Designing an antibody against a glutaredoxin domain-containing protein

A protein surface that mixes nonpolar and charged side chains poses a chemical problem: covering it removes water from both kinds, which favors the first but penalizes the second unless new partners are supplied. The target here, a glutaredoxin domain-containing protein, presented such a surface, with valine, isoleucine and aromatic residues on its strands among lysine, arginine and acidic residues. All structures and outcomes below were computed, and none was measured in an assay.

The target sequence was: MKTLKNVVIYTKDHCPFCARVKNYLTSEKVDFKQIRVDDDPKTYLELKERTNLQTVPQVFVDGEFIGSATDFFSWIDG

The starting antibody Fv was: VH: EVQLQQSGPELVKPGASVKISCKASGYTFTKYFMNWVKQSHGKNLEWIGLIFPKKGSTRYNQKFKGKATLTVDKSSRTAYMELLSLTSEDSAVYYCARPTLGNGSLAVWGAGTTVTVSS VL: DIQMTQTTSSLSASLGDRVTISCRASQDIREVLHWYQQKPDGTVNLLIFYANFLQSGVPSRFSGSGSGTDYSLTISNLEQEDIATYFCQQAVSSPLTFGGGTKLEIK

This is the structural model for those sequences.
Amino acid sequence: MKTLKNVVIYTKDHCPFCARVKNYLTSEKVDFKQIRVDDDPKTYLELKERTNLQTVPQVFVDGEFIGSATDFFSWIDG
Amino acid sequence: EVQLQQSGPELVKPGASVKISCKASGYTFTKYFMNWVKQSHGKNLEWIGLIFPKKGSTRYNQKFKGKATLTVDKSSRTAYMELLSLTSEDSAVYYCARPTLGNGSLAVWGAGTTVTVSS
Amino acid sequence: DIQMTQTTSSLSASLGDRVTISCRASQDIREVLHWYQQKPDGTVNLLIFYANFLQSGVPSRFSGSGSGTDYSLTISNLEQEDIATYFCQQAVSSPLTFGGGTKLEIK
């Protein structure tokens, strides 16, 4: 079982994959930080450059980049 | 283990340039930004800028545009900062620091390179 | 640019004390706030990231709190090795900016 410590997720409103990750974390009783990028294009641009992922959600666990929702759930199952 | 090994102290004359290095080990060099931070004798920390080794793209604090130039050598996993037209105000300790992939938390710091500008 | 203010530049406390260091941002930084410890020899360690997440390897006597513009670092049960200068840093937007630092001395 993967350790879900210090989870940070970058999100937008109206994002079904963002909701799936948040719902999973909530069901597992995991605290997380949500950083909404809807009104912050500068932060979003810098994020995309750091991770080379052009979409949300972008999931970080204990300071390490896990990836998209798909990457996160594969990482959990793996 | 992740390590950043910085070059040794520099004693330089006003008007000269200096290039300091930061050799990375223990991680995939091209995956993480490299940041540079200045610490002057007020103990003040100032972010100089960052470079993305994969692309060589840079972002600078506007205060340091024209003063600092950031480059990388991917084959040696080394980041460089060149300081131009040195004055006594450039005397400081300069750190390289690797962030997490999370937003700008500087998880790994080099030991610092002291630059002393004297006549 | 977002200014980070640590109004207390130095602080003196006794071993075993509980110490709180404050940091204020000039605008909402949405908890994208990191704390660093700089030892007297110049060594810099990340302590807390995203306001209250404890970095791996950092003793649990360190904790962070806050939201919006007001943040704090708390050190409980102060130990000799905690003699250092503590800096906050926002990473919500470029340029990344640091507080002026709070030097902790033990007496």

Residues were numbered sequentially along each chain, without an antibody numbering scheme. Initially, the heavy chain met the target around Glu49, Arg50 and Phe60, while light-chain CDR-L2 lay against target Asn6, Val8 and Lys33. Each trial was made from, and compared with, the best design so far, called the parent sequence.

In trial 1, the heavy-chain N103R variant, modelled with the target, was seemingly a weaker binder. Asn103, in CDR-H3, had only grazed target Tyr10 and Arg50, and the variant could not be placed reliably. A long cation near Arg50 may have been unfavorable. The parent sequence was kept.

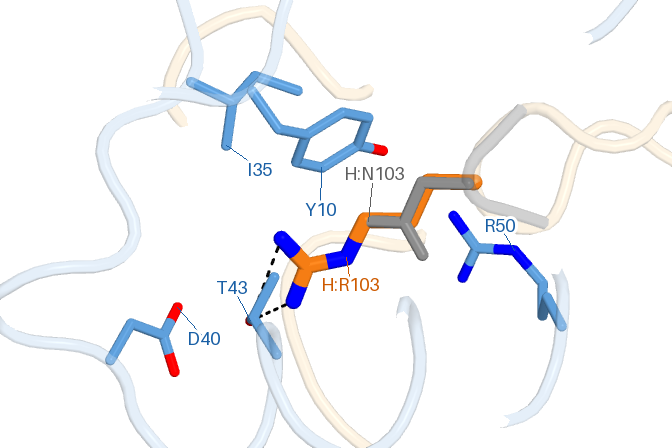
Heavy-chain N103R is shown near target Tyr10 and Arg50, with the old side chain gray, the new one orange and target residues blue. These views use one predicted model apiece and draw its polar contacts as dashes; only those that persist from model to model count as bonds in the text.

In trial 2, heavy-chain G102L was predicted to make the antibody a better binder than the parent sequence. Lacking a side chain, this CDR-H3 glycine had made only glancing contacts. Leucine lay against target Val8, Tyr10, Phe60 and Gly63. Burying that largely nonpolar patch apparently outweighed the loss of light-chain Tyr50's contact with Val8 and of CDR-L3 hydrogen bonds to target Thr43 and Glu46. The mutation was carried forward.

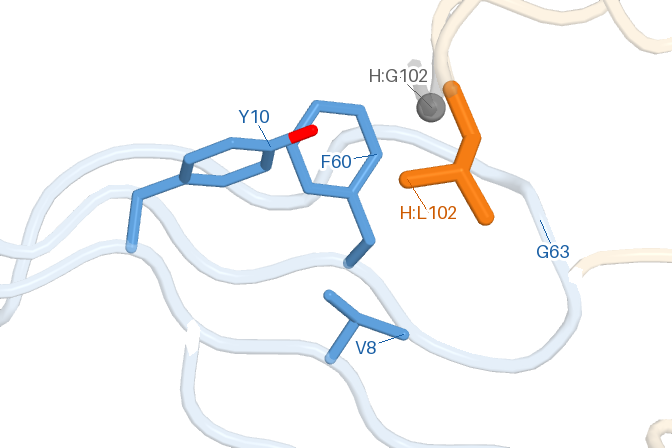
Heavy-chain G102L is shown with target Val8, Tyr10, Phe60 and Gly63.

In trial 3, heavy-chain L102T with light-chain Y50W + A51D probably left the antibody binding far less tightly, according to the model. No reliable pose emerged. Threonine offered less nonpolar surface than Leu102, while in CDR-L2 tryptophan added bulk where Tyr50 had met target Lys33 and Ile35, and aspartate added a charge next door. Any of these could have been responsible, and none was kept.

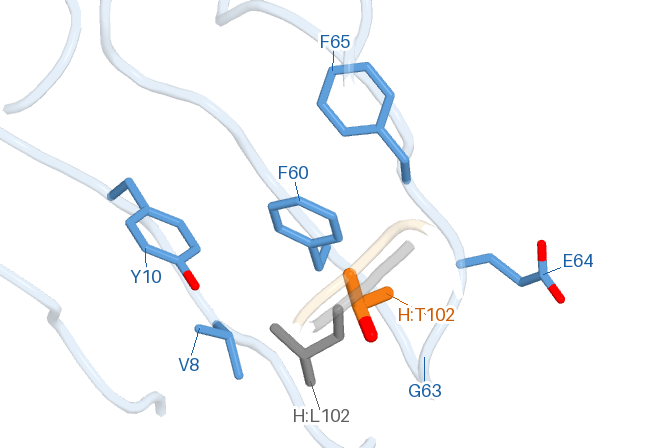
Heavy-chain L102T is shown with target Val8, Tyr10, Phe60 and neighboring residues.

In trial 4, the variant with heavy-chain L101E and light-chain S56N appeared no different in predicted binding. Glu101 preserved the leucine's backbone hydrogen bond to target Arg50 and its contact with Phe65. It added hydrogen bonds to the backbone of target Gly63 and Phe65, but brought its negative charge close to Glu64. Light-chain Asn56 kept the serine's bond to target Asp62 and added one to Lys5. Repulsion and the cost of shedding water may have cancelled the gains. The parent sequence stayed.

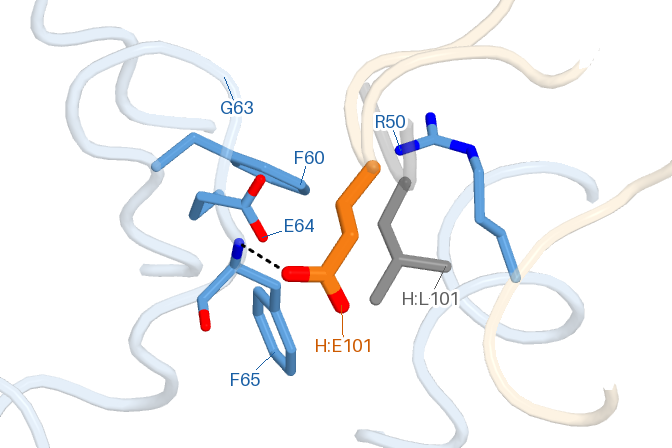
Heavy-chain L101E is shown with target Arg50, Phe60, Gly63, Glu64 and Phe65.

In trial 5, heavy-chain K54H + L102N made the antibody a much poorer predicted binder, and the pair was dropped. The model found no dependable arrangement for the complex. Lys54, in CDR-H2, had merely brushed target Asn52, so the likelier cause was putting a polar amide on the patch that Leu102 had covered, although the mutations were not separated.

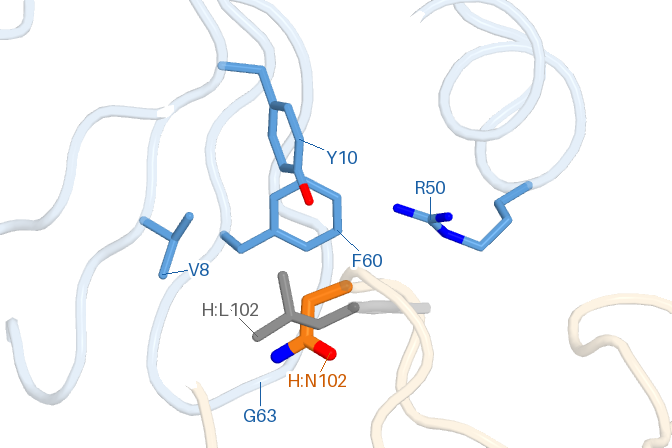
Heavy-chain L102N is shown with target Val8, Tyr10, Arg50, Phe60 and Gly63.

In trial 6, heavy-chain F33Y was expected to leave the antibody binding more tightly. Phe33, in CDR-H1, had rested on target Glu49 and Arg50, on a helix. Tyrosine kept the Arg50 contact and hydrogen-bonded to Glu49, though heavy-chain Tyr32 lost its bond to target Glu64. The added hydroxyl plausibly gave the carboxylate a partner without sacrificing the ring. This became the parent sequence.

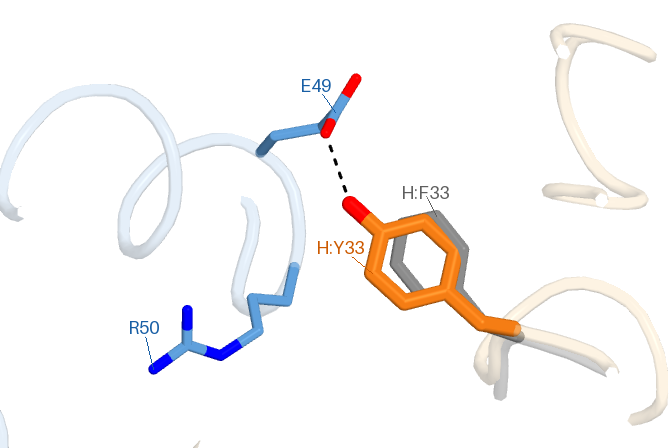
Heavy-chain F33Y is shown with target Glu49 and Arg50.

In trial 7, the modelled heavy-chain K54R + T100N variant was seemingly a stronger binder. Arg54 only skimmed target Glu49 and Asn52, whereas Asn100, in CDR-H3, settled against target Gly63, which threonine had scarcely reached. Heavy-chain Leu102 also firmed up on Gly63, and light-chain Ser56 bonded to target Asp62, while light-chain Phe53 left target Val7. A closer fit to the Gly63 loop may have helped, but neither mutation could be credited alone. Both were carried forward.

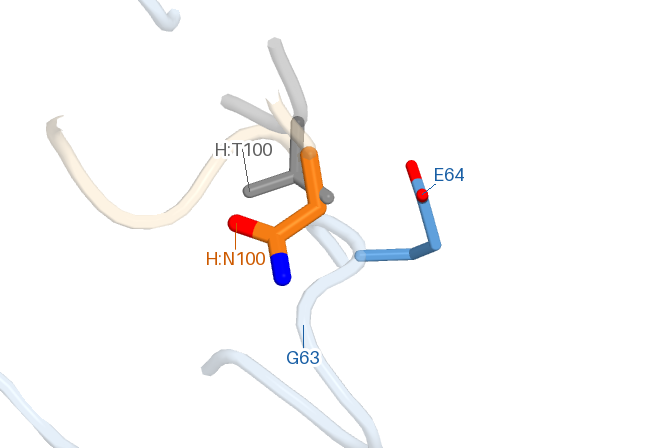
Heavy-chain T100N is shown with target Gly63 and Glu64.

In trial 8, light-chain V32R + Y50F + V92Y was predicted to improve binding relative to the parent sequence. In CDR-L1, Arg32 reached target Ile35, where valine had made no lasting contact; arginine's long hydrocarbon stem can cover nonpolar groups. Phe50 kept the tyrosine's contacts with target Lys33 and Ile35, including a backbone hydrogen bond to Lys33, and added Val8. Position 92, in CDR-L3, had no persistent contact before or after. Better coverage of the strands was a plausible explanation, and all three were adopted together.

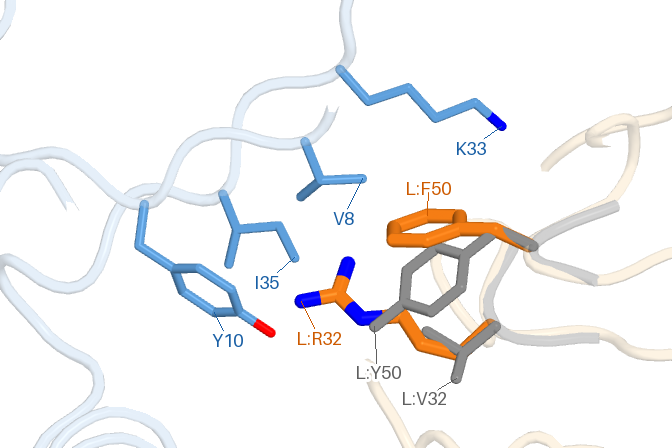
Light-chain V32R + Y50F is shown with target Val8, Tyr10, Lys33 and Ile35.

In trial 9, heavy-chain F52Y with light-chain F49L left the computed binding far weaker. Heavy-chain Phe52 had leaned on target Glu49, which tyrosine hardly touched. Light-chain Phe49, a framework residue, had covered target Asn6, Asp62 and Gly63, and leucine held none of them, perhaps for want of a broad, flat ring. Light-chain Phe53 regained target Val7, but the pair was discarded.

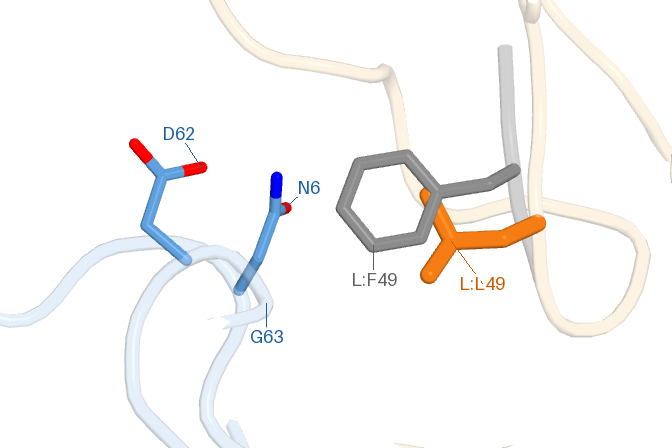
Light-chain F49L is shown with target Asn6, Asp62 and Gly63.

In trial 10, the heavy-chain Y32N variant was a far weaker binder in the model and was set aside. Tyr32, in CDR-H1, had by then only a marginal contact with target Glu64, and asparagine had no steady one. So small a contact change did not explain the result.

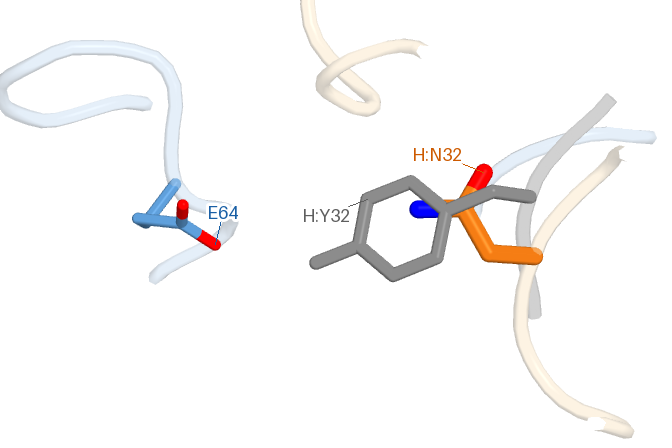
Heavy-chain Y32N is shown with target Glu64.

In trial 11, heavy-chain N103E with light-chain N52Y + S56K gave a poorer predicted binder than the parent sequence, which was retained. Glu103 gained a hydrogen bond to target Tyr10. However, light-chain Tyr52 lost the asparagine's bond to target Lys33, Lys56 lost the serine's bond to target Asp62, and Phe50 lost its backbone bond to Lys33. The losses presumably dominated. Lysine formed no salt bridge with Asp62, a reminder that opposite charges also need suitable geometry.

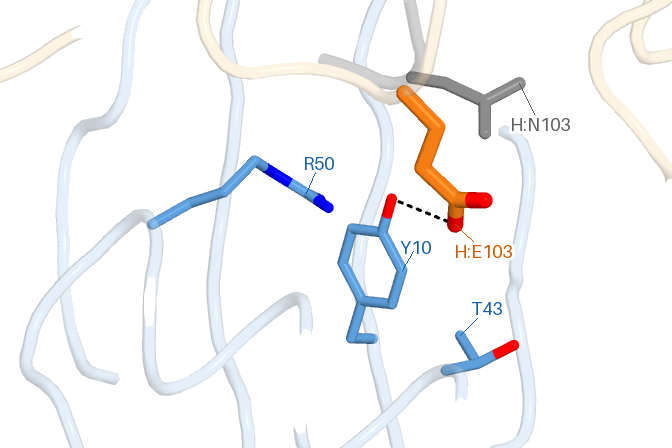
Heavy-chain N103E is shown with target Tyr10, Thr43 and Arg50.

In trial 12, light-chain F53L was expected to leave the antibody binding much less tightly. The CDR-L2 phenylalanine had spanned target Asn6, Val8 and Lys33, while leucine reached only Lys33. Heavy-chain Asn100 also lost target Gly63, and Leu102 lost Tyr10. Light-chain Arg32 traded target Ile35 for a salt bridge with Asp40. The ring seemed to support the wider interface in a way that hydrophobicity alone could not, and Phe53 was kept.

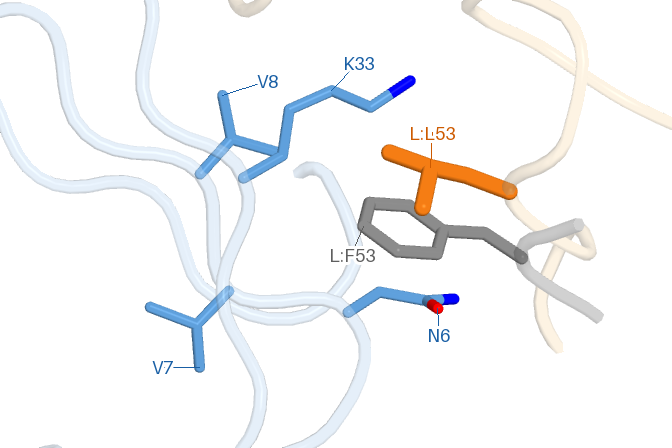
Light-chain F53L is shown with target Asn6, Val7, Val8 and Lys33.

In trial 13, the modelled heavy-chain Y32T variant seemed a weaker binder and was not adopted. Like asparagine, threonine gave up the faint contact with target Glu64. Both results suggested that the tyrosine ring might support the antibody's own loops, though the target contacts could not establish this.

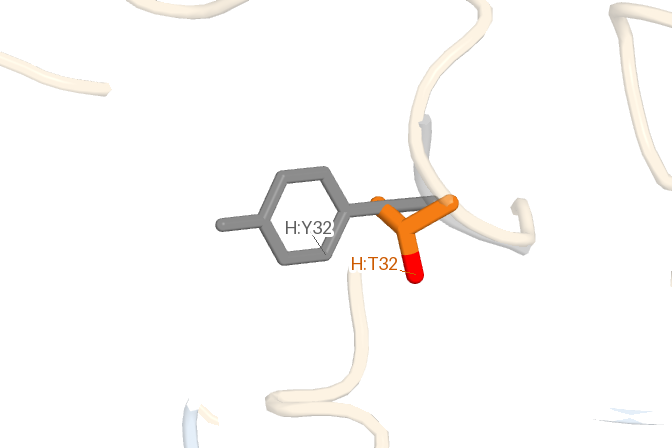
Heavy-chain Y32T is shown with the old binder laid onto the new pose and no target residue near enough to draw.

In trial 14, heavy-chain R54I gave a binder predicted to be about equivalent to the parent sequence. In this comparison Arg54 hydrogen-bonded to the backbone of target Glu49, and isoleucine made no sustained contact. That bond was apparently worth little. Arg54 remained.

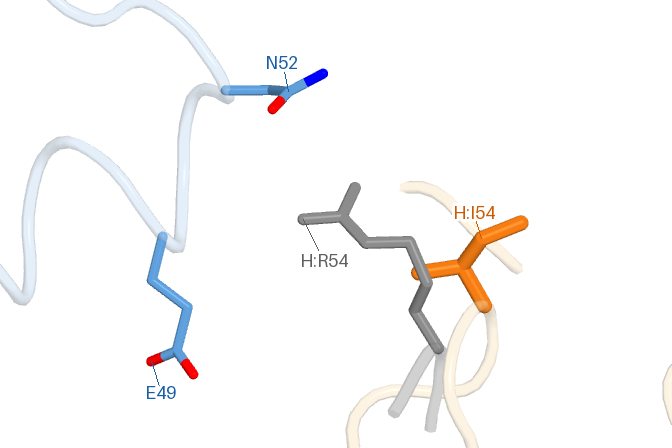
Heavy-chain R54I is shown with target Glu49 and Asn52.

In trial 15, heavy-chain L101V + L102I with light-chain F50Y probably left binding far weaker, by the model's estimate. The pose shifted: Val101 took over target Val8, Phe60 and Gly63, Ile102 moved to Ile35, and light-chain Tyr50 retained only Ile35. New polar contacts formed, but heavy-chain Tyr33 left target Arg50, and Arg59 lost its salt bridge with Glu49. Branching next to the backbone may have reshaped CDR-H3, although the light-chain mutation could also have contributed. None was kept.

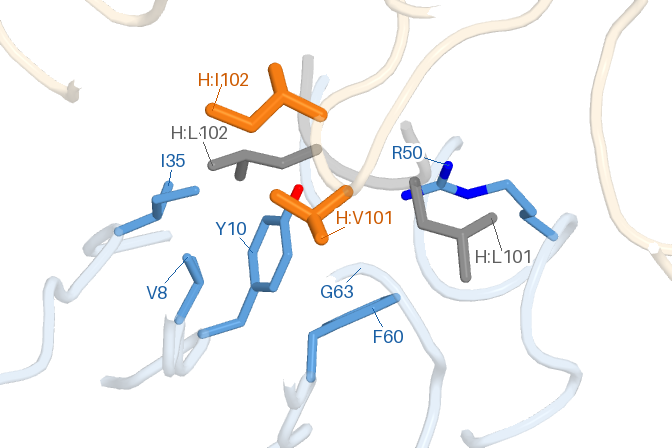
Heavy-chain L101V + L102I is shown with target Val8, Tyr10, Ile35, Phe60 and Gly63, the old binder laid onto the new pose.

In trial 16, the light-chain E31Y + F49N + F53T variant was modelled as a much weaker binder. Tyr31 could not replace the glutamate's salt bridge with target Lys33, Asn49 lost hold of the target, and Thr53 only grazed Lys33. The antibody shifted, and heavy-chain Tyr33, Phe52 and Asn100 lost packing as well. Removing a charge pair and two rings together likely undermined the light chain's grip. The parent sequence stood.

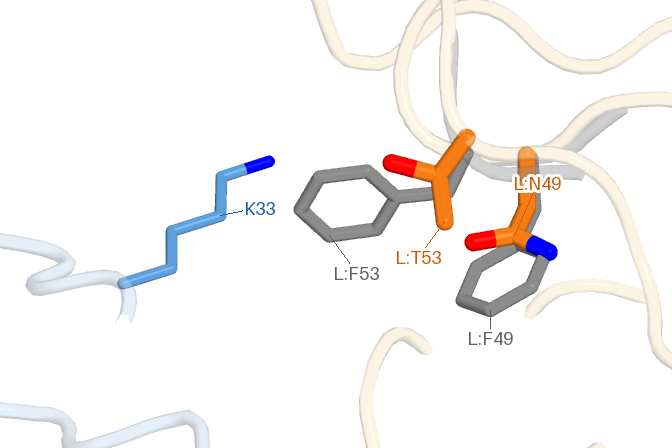
Light-chain F49N + F53T is shown with target Lys33, the old binder laid onto the new pose.

In trial 17, light-chain N52Q was predicted to make the antibody a poorer binder and was rejected. Glutamine, one methylene longer, lost the asparagine's hydrogen bond to target Lys33. The pose moved, bringing light-chain Arg32 to target Thr43 but separating heavy-chain Tyr33 and Phe52 from Glu49. Since tyrosine had also lost the Lys33 bond, side-chain length seemed to matter here.

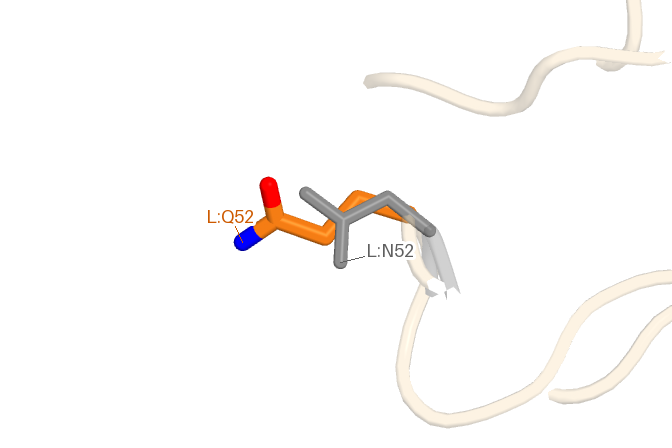
Light-chain N52Q is shown with the old binder laid onto the new pose and no target residue within drawing range.

The best design overall came from trial 8 and carried heavy-chain F33Y + K54R + T100N + G102L and light-chain V32R + Y50F + V92Y. It had a confidently modelled interface and far better predicted binding than the starting antibody.

Its sequence was: VH: EVQLQQSGPELVKPGASVKISCKASGYTFTKYYMNWVKQSHGKNLEWIGLIFPRKGSTRYNQKFKGKATLTVDKSSRTAYMELLSLTSEDSAVYYCARPNLLNGSLAVWGAGTTVTVSS VL: DIQMTQTTSSLSASLGDRVTISCRASQDIRERLHWYQQKPDGTVNLLIFFANFLQSGVPSRFSGSGSGTDYSLTISNLEQEDIATYFCQQAYSSPLTFGGGTKLEIK

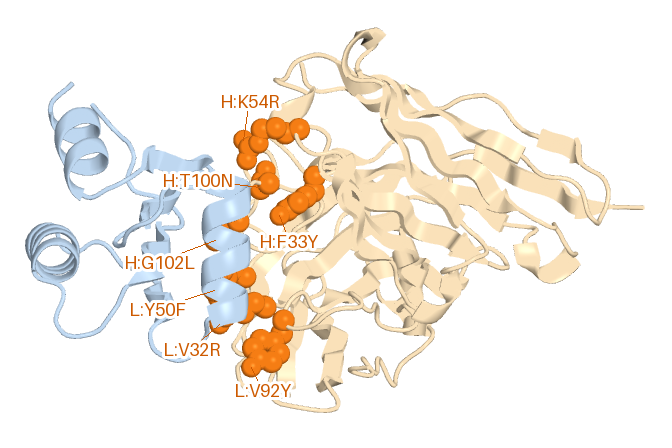
The final complex is shown with the target pale blue, the binder pale orange and side chains that differ from the start as orange spheres.

The predictions favored nonpolar cover for the target's strands: leucine at heavy-chain 102 over Val8, Tyr10 and Phe60, and phenylalanine at light-chain 53 over Asn6, Val8 and Lys33. Rings at light-chain 49 and 50 extended this cover, though neither position was tested alone. Around it, the favored design supplied well-placed polar partners, with heavy-chain Tyr33 and Arg59 for target Glu49, light-chain Glu31 and Asn52 for Lys33, and light-chain Ser56 for Asp62. Heavy-chain 101 kept a backbone bond to target Arg50 with each side chain tried, and heavy-chain 54 tolerated isoleucine.

The predictions disfavored small polar replacements for heavy-chain Tyr32, arginine at heavy-chain 103, larger residues at light-chain 52, and loss of the ring at light-chain 53. Every combination that replaced heavy-chain Leu102 or light-chain Phe49 also fared far worse, and new hydrogen bonds or salt bridges did not rescue variants that gave up this central packing.